# Mutating a minibinder against the ascorbate-specific PTS system EIIA component

The target was the ascorbate-specific PTS system EIIA component.

Target sequence: MGLKQSLIENNSIKLQAQASNWRDAIKIGTDMLIASGAIEPCYHDAIISSVEELGPYICIAPNLALPHARPENGVNRTAFALVTLETPIYFEGEDEPVDVLITLAGSSSDEHMEGLMEVTQVLDDEESDTGVDLDKLRRCRSLSDVFNVIDDALAMTA

Starting binder sequence: MTRRERLREVADRLKEKYGVEARIKEEAPFRLEFPEVGEKFSVNPDYSVDEIELIVDKFLKGRR

Here is the predicted structure of the unmutated complex.
């Protein structure tokens, strides 16, 4: 299941959302996937617990988090959520705040790896200081904006 | 593989690929730190070597 198709099928895009901390920010994305049946609440709990135990490994680039955990239990099908925040939040111990969160639920290790690869392809920007272009997602105000960003990014890397 | 062994393997692969040395933070918060290029990456050491490498490689390449 590709990123765009998953966001459509799960109705899992929330733009310019408000969250007061990193736990609430992750919950915005996981709540959408719970509502669509893609994940169980225990997957959300696994993400929170893993960040608490291991540190903020989901902060993969400045301003970007990719909430994910191992797909042991609680992923019914591979799915994504996209959240952009009106006001960025900090993870503990991180110098840069986060305002873009892409939840990844992979139903197998292979699908998890494929999902990571697709997200990195969509965000790739060799000309930026960070290697990613998040402004194109921050500027989205409608679902069509998001779908155009994904379509354009994947056509360019094809 | 242990957590430590996975992080060491990722570090060894990236050294072979890019010639950069990693400093490994082997207790939470787990990190691979690359002082030569001024980067550090929080990592989940319970994922496979391939998965950890994928994320770090993407963002290290952009800074290389």
């Amino acid at each position: 299941m590709g990123l765009k198709q998953s966001l459509i099928e799960n109705n899992s895009i929330k733009l310019q959302a408000q969250a007061s901390n990193w736990r609430d920010a992750i919950k915005i994305g996981t709540d959408m996937l719970i509502a669509s049946g893609a994940i169980e609440p225990c997957y959300h709990d696994a993400i929170i617990s893993s960040v608490e135990e291991l540190g903020p490994y989901i902060c993969i680039a400045p301003n970007l988090a990719l909430p994910h955990a191992r797909p042991e239990n609680g992923v019914n099908r591979t799915a994504f959520a996209l959240v952009t925040l009106e006001t960025p939040i900090y993870f503990e111990g991180e110098d840069e705040p986060v305002d873009v969160l892409i939840t990844l639920a992979g139903s197998s290790s292979d699908e998890h790896m494929e999902g990571l690869m697709e997200v990195t392809q969509v965000l790739d920007d060799e000309e930026s200081d960070t290697g990613v272009d998040l402004d194109k997602l921050r500027r989205c105000r409608s679902l069509s904006d998001v779908f155009n960003v994904i379509d354009d990014a994947l056509a360019m890397t094809a | 593989m242990t957590r430590r062994e996975r992080l060491r393997e990722v570090a060894d692969r990236l050294k072979e690929k890019y010639g950069v040395e990693a400093r490994i933070k082997e207790e939470a918060p787990f990190r691979l730190e690359f002082p030569e290029v001024g980067e550090k990456f929080s990592v989940n050491p319970d994922y496979s070597v391939d998965e950890i490498e994928l994320i770090v490689d993407k963002f290290l390449k952009g800074r290389r």

All structures here came from modelling, and all effects on binding were predicted from them rather than measured.

## The loop at binder position 29 and the second helix

The first variant, P29S, changed a binder loop proline that only grazed target Leu54, Gly55 and Pro56. It was strongly disfavored by the calculation, so the starting sequence remained the working design. The variant could not be placed reliably on the target. Proline restricts the backbone, so its value may lie in shaping the loop for neighboring binder Phe30, which made a backbone hydrogen bond with target Leu54.

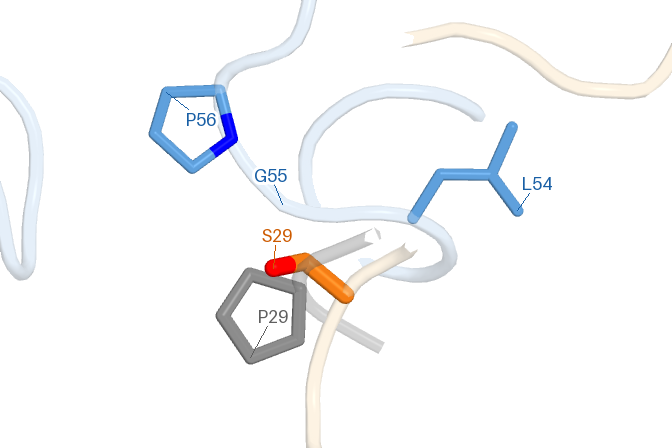
P29S beside target Leu54, Gly55 and Pro56, with the old side chain in gray, the new one in orange and target residues in blue. Here and below, any dashes link polar atoms that lie close in one sampled model; only those that persist from model to model count as bonds in the text.

L54K+I55V altered the binder's second helix. The binder's own Leu54 lay against target Met113, Leu116 and Met117, and its Ile55 against target Ile60 and Leu116. Predicted affinity fell, and the pair was dropped. Lys54 kept only Met113, Val55 merely brushed Met113 and Leu116, and polar contacts shifted elsewhere. A charged residue and a shorter one probably covered this hydrophobic patch less well, though their effects could not be separated.

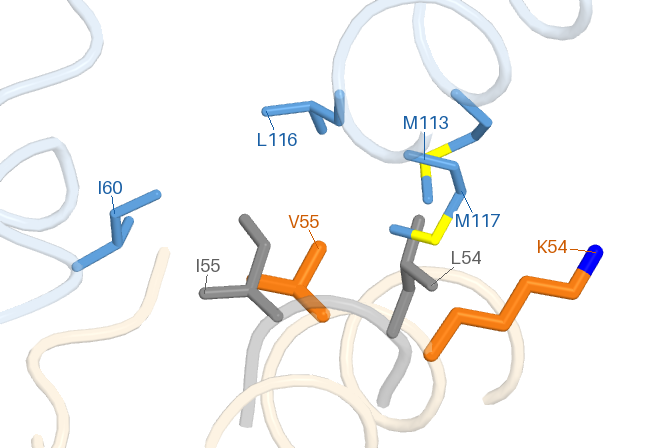
L54K+I55V with target Ile60, Met113, Leu116 and Met117.

## Around the central loop and the flanking salt bridges

In N44L+K58A, one mutation replaced Asn44, which sat in the binder's central loop (positions 43 to 47) against target Leu54 and Tyr57. The other replaced Lys58 of the second helix, which touched target Thr120, formed a salt bridge with Asp124 and hydrogen-bonded to the Gly131 backbone. The variant came out far behind in the prediction, with no dependable binding geometry. Either the lost charge pair or the altered loop could have been responsible.

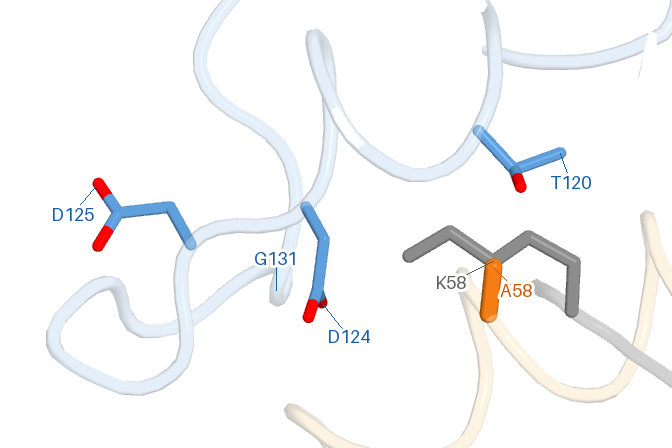
K58A with target Thr120, Asp124, Asp125 and Gly131.

Binder Val43, mutated in V43S, had only a glancing contact with target Tyr57. Predicted affinity dropped sharply, and the binder's placement became uncertain. So slight a contact hardly explains the loss; valine may instead have supported the binder's own fold.

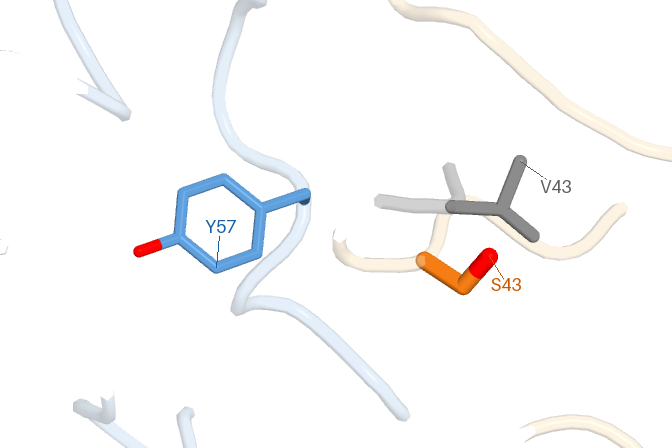
V43S next to target Tyr57.

R3F replaced an arginine in the binder's first helix that formed a salt bridge with target Glu53. The calculation heavily disfavored it and yielded no trustworthy complex. Phenylalanine cannot pair with a carboxylate, which suggests that the positive charge mattered.

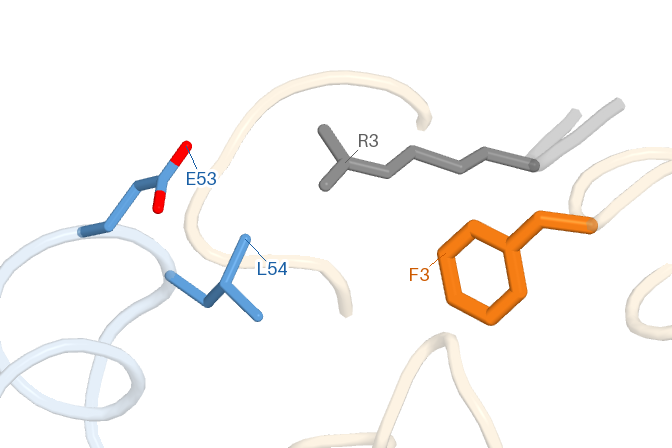
R3F near target Glu53 and Leu54.

V43E put an acid in place of the binder valine that skimmed target Tyr57. This variant finished far behind the working design in the prediction, and its position on the target was unresolved. Together with serine, glutamate pointed to a site that tolerates polar side chains poorly.

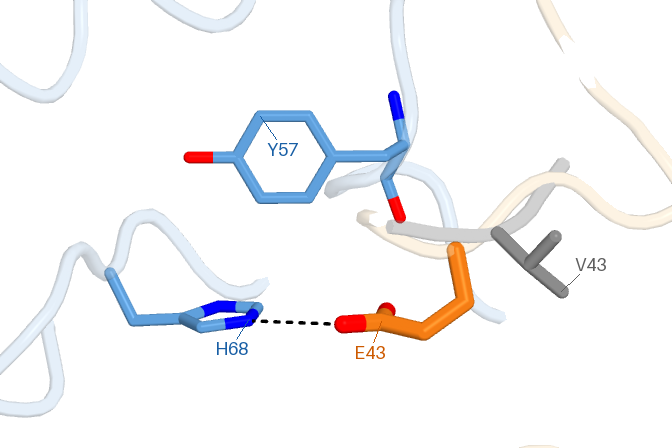
V43E with target Tyr57 and His68.

S42Y+V43W changed that valine along with Ser42, a residue of the binder's third strand that hydrogen-bonded to target Glu94. Predicted affinity fell steeply, and no convincing arrangement emerged. Two large rings may have crowded the start of the loop, or the serine's bond may have been missed, but neither mutation was tested alone.

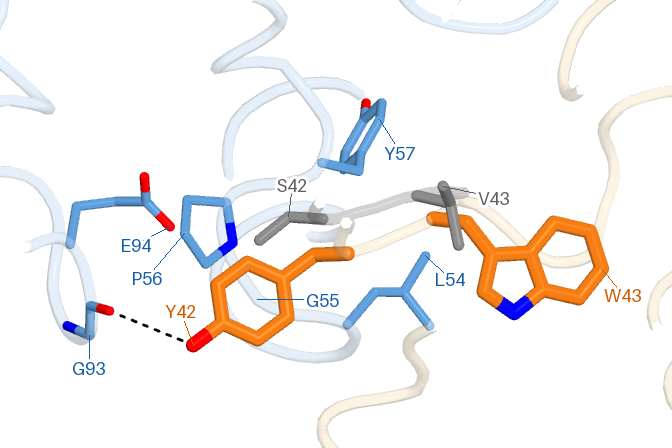
S42Y+V43W among target Leu54, Gly55, Pro56, Tyr57, Gly93 and Glu94.

A28S added a hydroxyl to a binder loop alanine resting on target Leu54. The prediction was essentially unchanged, and alanine was retained. Ser28 kept the leucine contact and added a hydrogen bond to the backbone of target Glu53. Such a bond may do little more than replace one made with water.

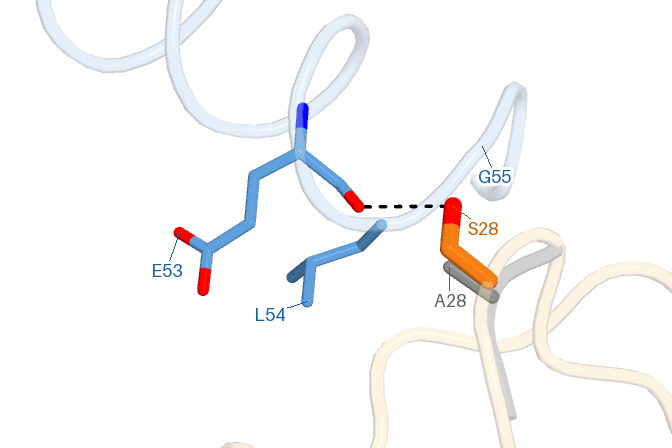
A28S beside target Glu53, Leu54 and Gly55.

R3H+N44M replaced both the binder arginine paired with target Glu53 and the asparagine lying against target Leu54 and Tyr57. The combination was strongly disfavored by the calculation. No reliable contacts could be read from its model. Histidine is shorter than arginine and mostly neutral, so a lost salt bridge is plausible, although methionine may have contributed too.

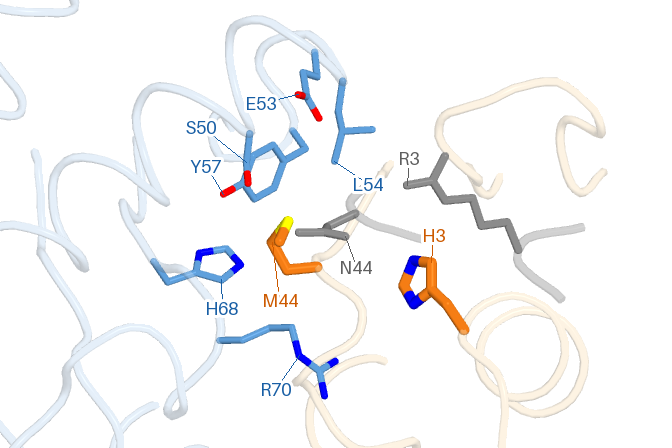
R3H+N44M with target Ser50, Glu53, Leu54, Tyr57, His68 and Arg70.

N44Y changed only the binder asparagine that met target Leu54 and Tyr57. It came out far behind in the prediction, leaving the starting sequence still the working design. With no settled complex to inspect, the reason is a guess: this loop may need a compact polar residue rather than a large ring.

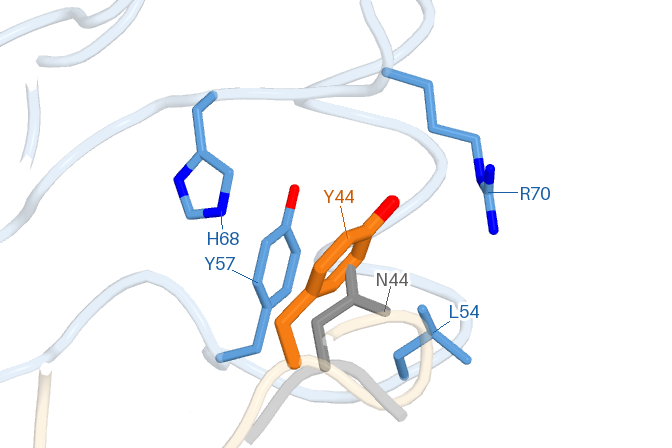
N44Y amid target Leu54, Tyr57, His68 and Arg70.

## The second helix and the loops that precede it

L54Y+G62A replaced binder Leu54, which lay on target Met113, Leu116 and Met117, and binder Gly62, which scarcely reached target Asp129. Predicted affinity rose greatly, and this variant became the working design. Tyr54 preserved the hydrophobic contacts and added a hydrogen bond to target Thr120, while Ala62 made no lasting contact. Among other shifts, binder Glu51 gained contact with target Leu116, and binder Phe59 with target Thr120. Tyrosine plausibly suited a greasy patch with a polar rim, but alanine might also have steadied the end of the helix, so the gain belongs to the pair.

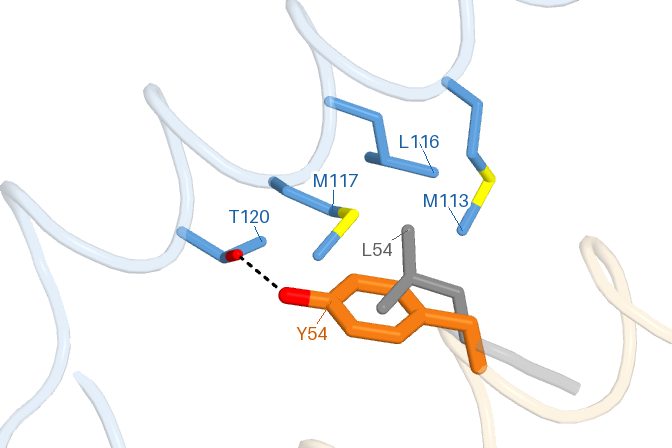
L54Y against target Met113, Leu116, Met117 and Thr120.

Y54Q then exchanged that tyrosine, with its hydrophobic contacts and its bond to target Thr120, for glutamine. The calculation strongly disfavored the change. Gln54 touched only target Met113, as lysine had, and binder Tyr47 lost its bonds to the target backbone. Position 54 apparently needed a broad nonpolar surface, which leucine and tyrosine both supply.

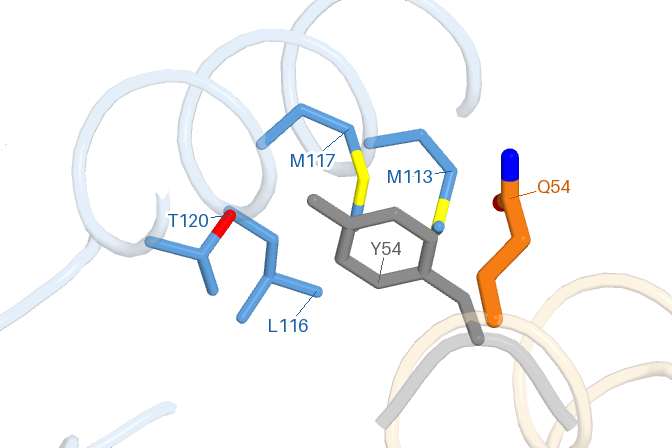
Y54Q with target Met113, Leu116, Met117 and Thr120.

D46Y mutated a central-loop aspartate of the binder that made a backbone hydrogen bond to target Arg70. It came out behind in the prediction. Tyr46 kept that bond and reached target Leu54, but the salt bridges from binder Arg3 to target Glu53 and from binder Lys40 to target Asp95 disappeared. Those losses elsewhere may have outweighed the local gain.

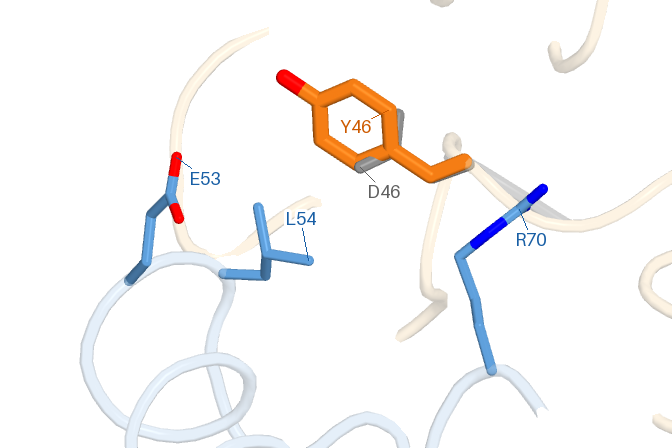
D46Y near target Glu53, Leu54 and Arg70.

F30Y+F59W enlarged two aromatic residues of the binder. Phe30 leaned on target Leu54 and shared a backbone hydrogen bond with it, while Phe59, in the second helix, contacted target Ile60, Ala61, Thr120 and Val132. Predicted affinity fell a long way. Tyr30 reproduced the old contacts, whereas Trp59 lost Ile60 and picked up target Gly131. That hints at a poorer fit for tryptophan, without ruling out a cost from tyrosine.

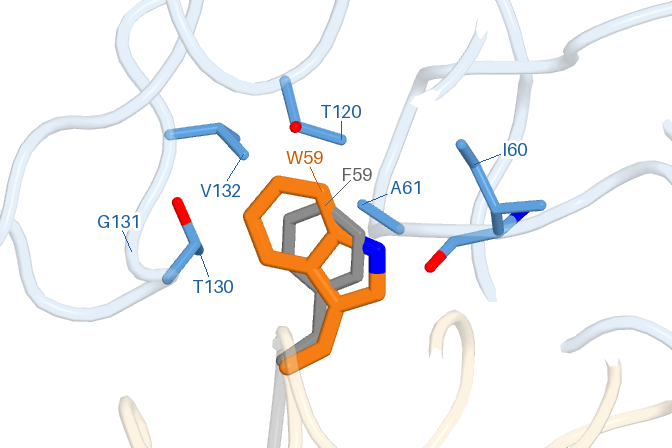
F59W among target Ile60, Ala61, Thr120, Thr130, Gly131 and Val132.

## Facing target Glu53, Tyr57 and His68

N44W replaced binder Asn44, which in the working design rested on target Tyr57. The variant was heavily disfavored by the calculation, and its binding mode was left undetermined. Leucine, methionine, tyrosine and tryptophan at this position had now all accompanied large losses, the last two as single mutations. Asparagine's small size or polarity probably helped the loop keep its shape.

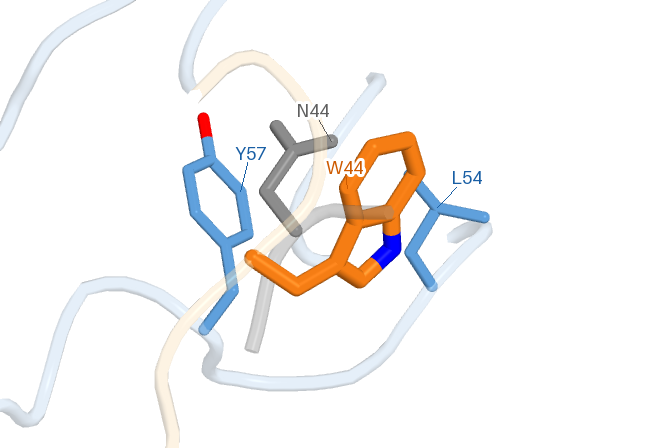
N44W beside target Leu54 and Tyr57.

Y47D removed a binder ring that lay against target His68, Arg70 and His112, from a residue that also hydrogen-bonded to the backbone of Ala69 and Arg70. The variant came out about level in the prediction and was not adopted. Asp47 formed a hydrogen bond to target His68, while the backbone bond from binder Asp46 to target Arg70 was among the contacts lost. Gains and losses seem to have roughly cancelled.

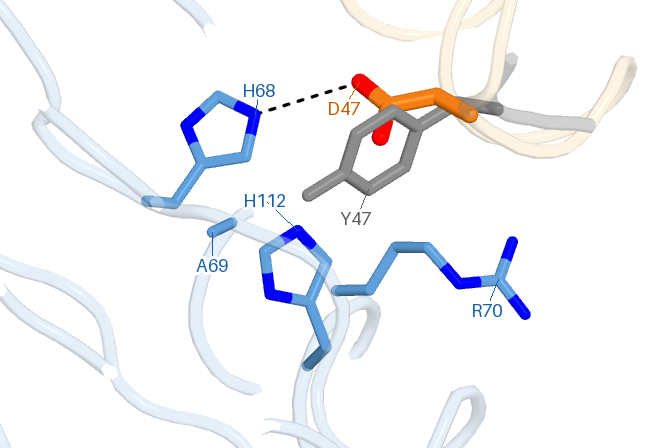
Y47D with target His68, Ala69, Arg70 and His112.

R3D reversed the charge of the binder residue paired with target Glu53. A large fall in predicted affinity followed. Asp3 found no stable partner on the target and may have been repelled by the glutamate. Every replacement of Arg3 was thus consistent with a need for a long, positively charged side chain.

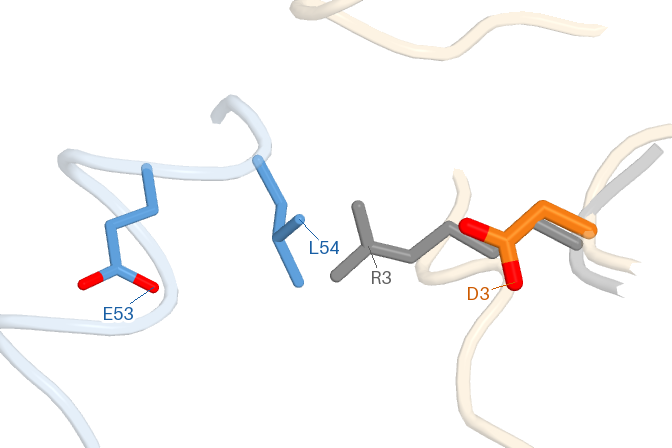
R3D near target Glu53 and Leu54.

A28P put proline in place of the binder alanine on target Leu54. The calculation showed no real preference, so alanine stayed. Pro28 touched both target Glu53 and Leu54, while binder Glu51 lost contact with target Leu116. As with serine, the position appeared to accept a small residue that kept the leucine contact.

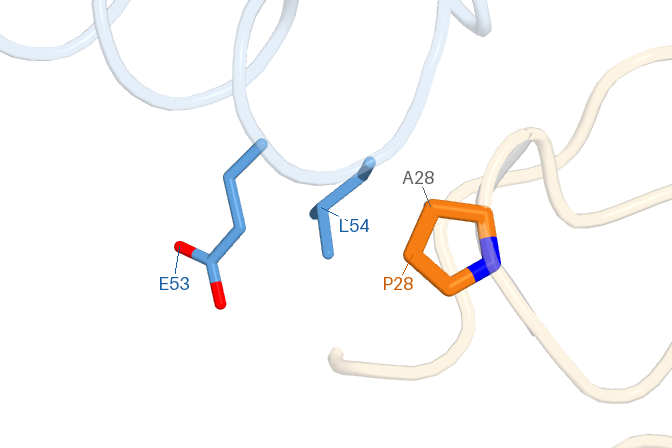
A28P beside target Glu53 and Leu54.

Y47E substituted glutamate for the binder tyrosine that contacted target His68, Ala69, Arg70 and His112. It came out ahead in the prediction and became the working design. Glu47 hydrogen-bonded to target His68, as aspartate had, but this time binder Asp46 kept its backbone bond to target Arg70. Glutamate's extra methylene may have let it reach the histidine without disturbing the loop. The contacts alone do not explain why it outdid tyrosine.

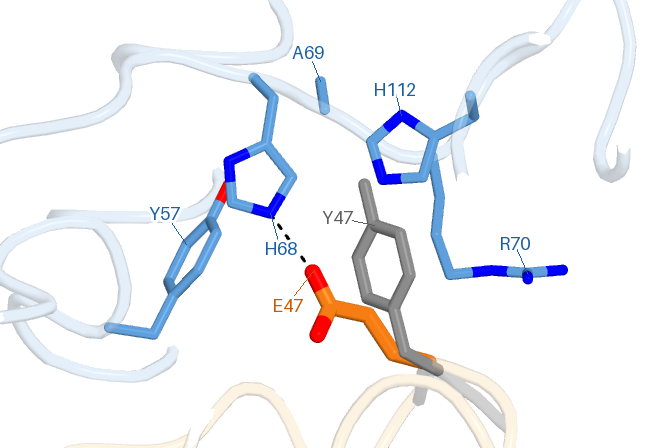
Y47E among target Tyr57, His68, Ala69, Arg70 and His112.

## The whole interface

The best design overall carried Y47E+L54Y+G62A. Its predicted affinity was far above that of the starting binder, and its interface was modelled with confidence.

Final binder sequence: MTRRERLREVADRLKEKYGVEARIKEEAPFRLEFPEVGEKFSVNPDESVDEIEYIVDKFLKARR

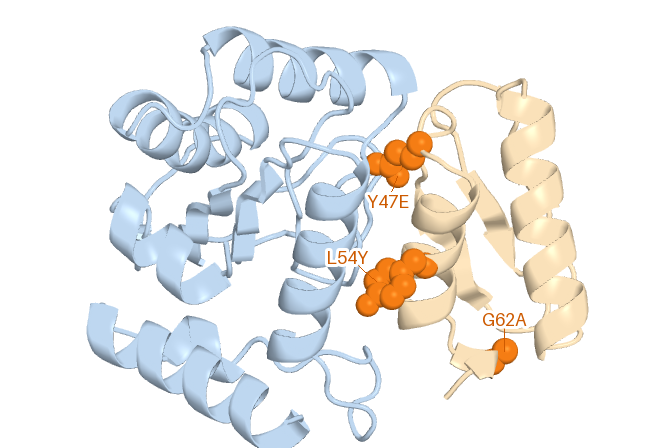
The final complex, with the target in pale blue, the binder in pale orange and the side chains changed by Y47E+L54Y+G62A as orange spheres.

The predictions favored a binder whose second helix covers the target's hydrophobic surface. Binder position 54 needed a large, mostly nonpolar side chain over target Met113, Leu116 and Met117, and the best result came with tyrosine, which also bonded to Thr120, in the company of binder Ala62. Binder Ile55 and Phe59 extended this coverage to target Ile60, Ala61 and Val132, while binder Phe30 held target Leu54 from a separate loop.

Around these contacts, the calculation favored arginine at binder position 3 opposite target Glu53, and glutamate at position 47 opposite target His68. The best design also kept binder Lys58 with target Asp124 and binder Ser42 with target Glu94, though neither was tested alone. The binder's loops fared best with Pro29, Val43, Asn44 and Asp46, and position 28 accepted alanine, serine or proline.

The predictions argued against removing the positive charge at binder position 3, putting serine at 29, making 43 polar, or placing large rings at 44 or 46. Variants with flexible polar residues at 54 also lost ground. Even lightly contacting residues deserved caution, since mutations at Pro29 and Val43 caused large predicted losses.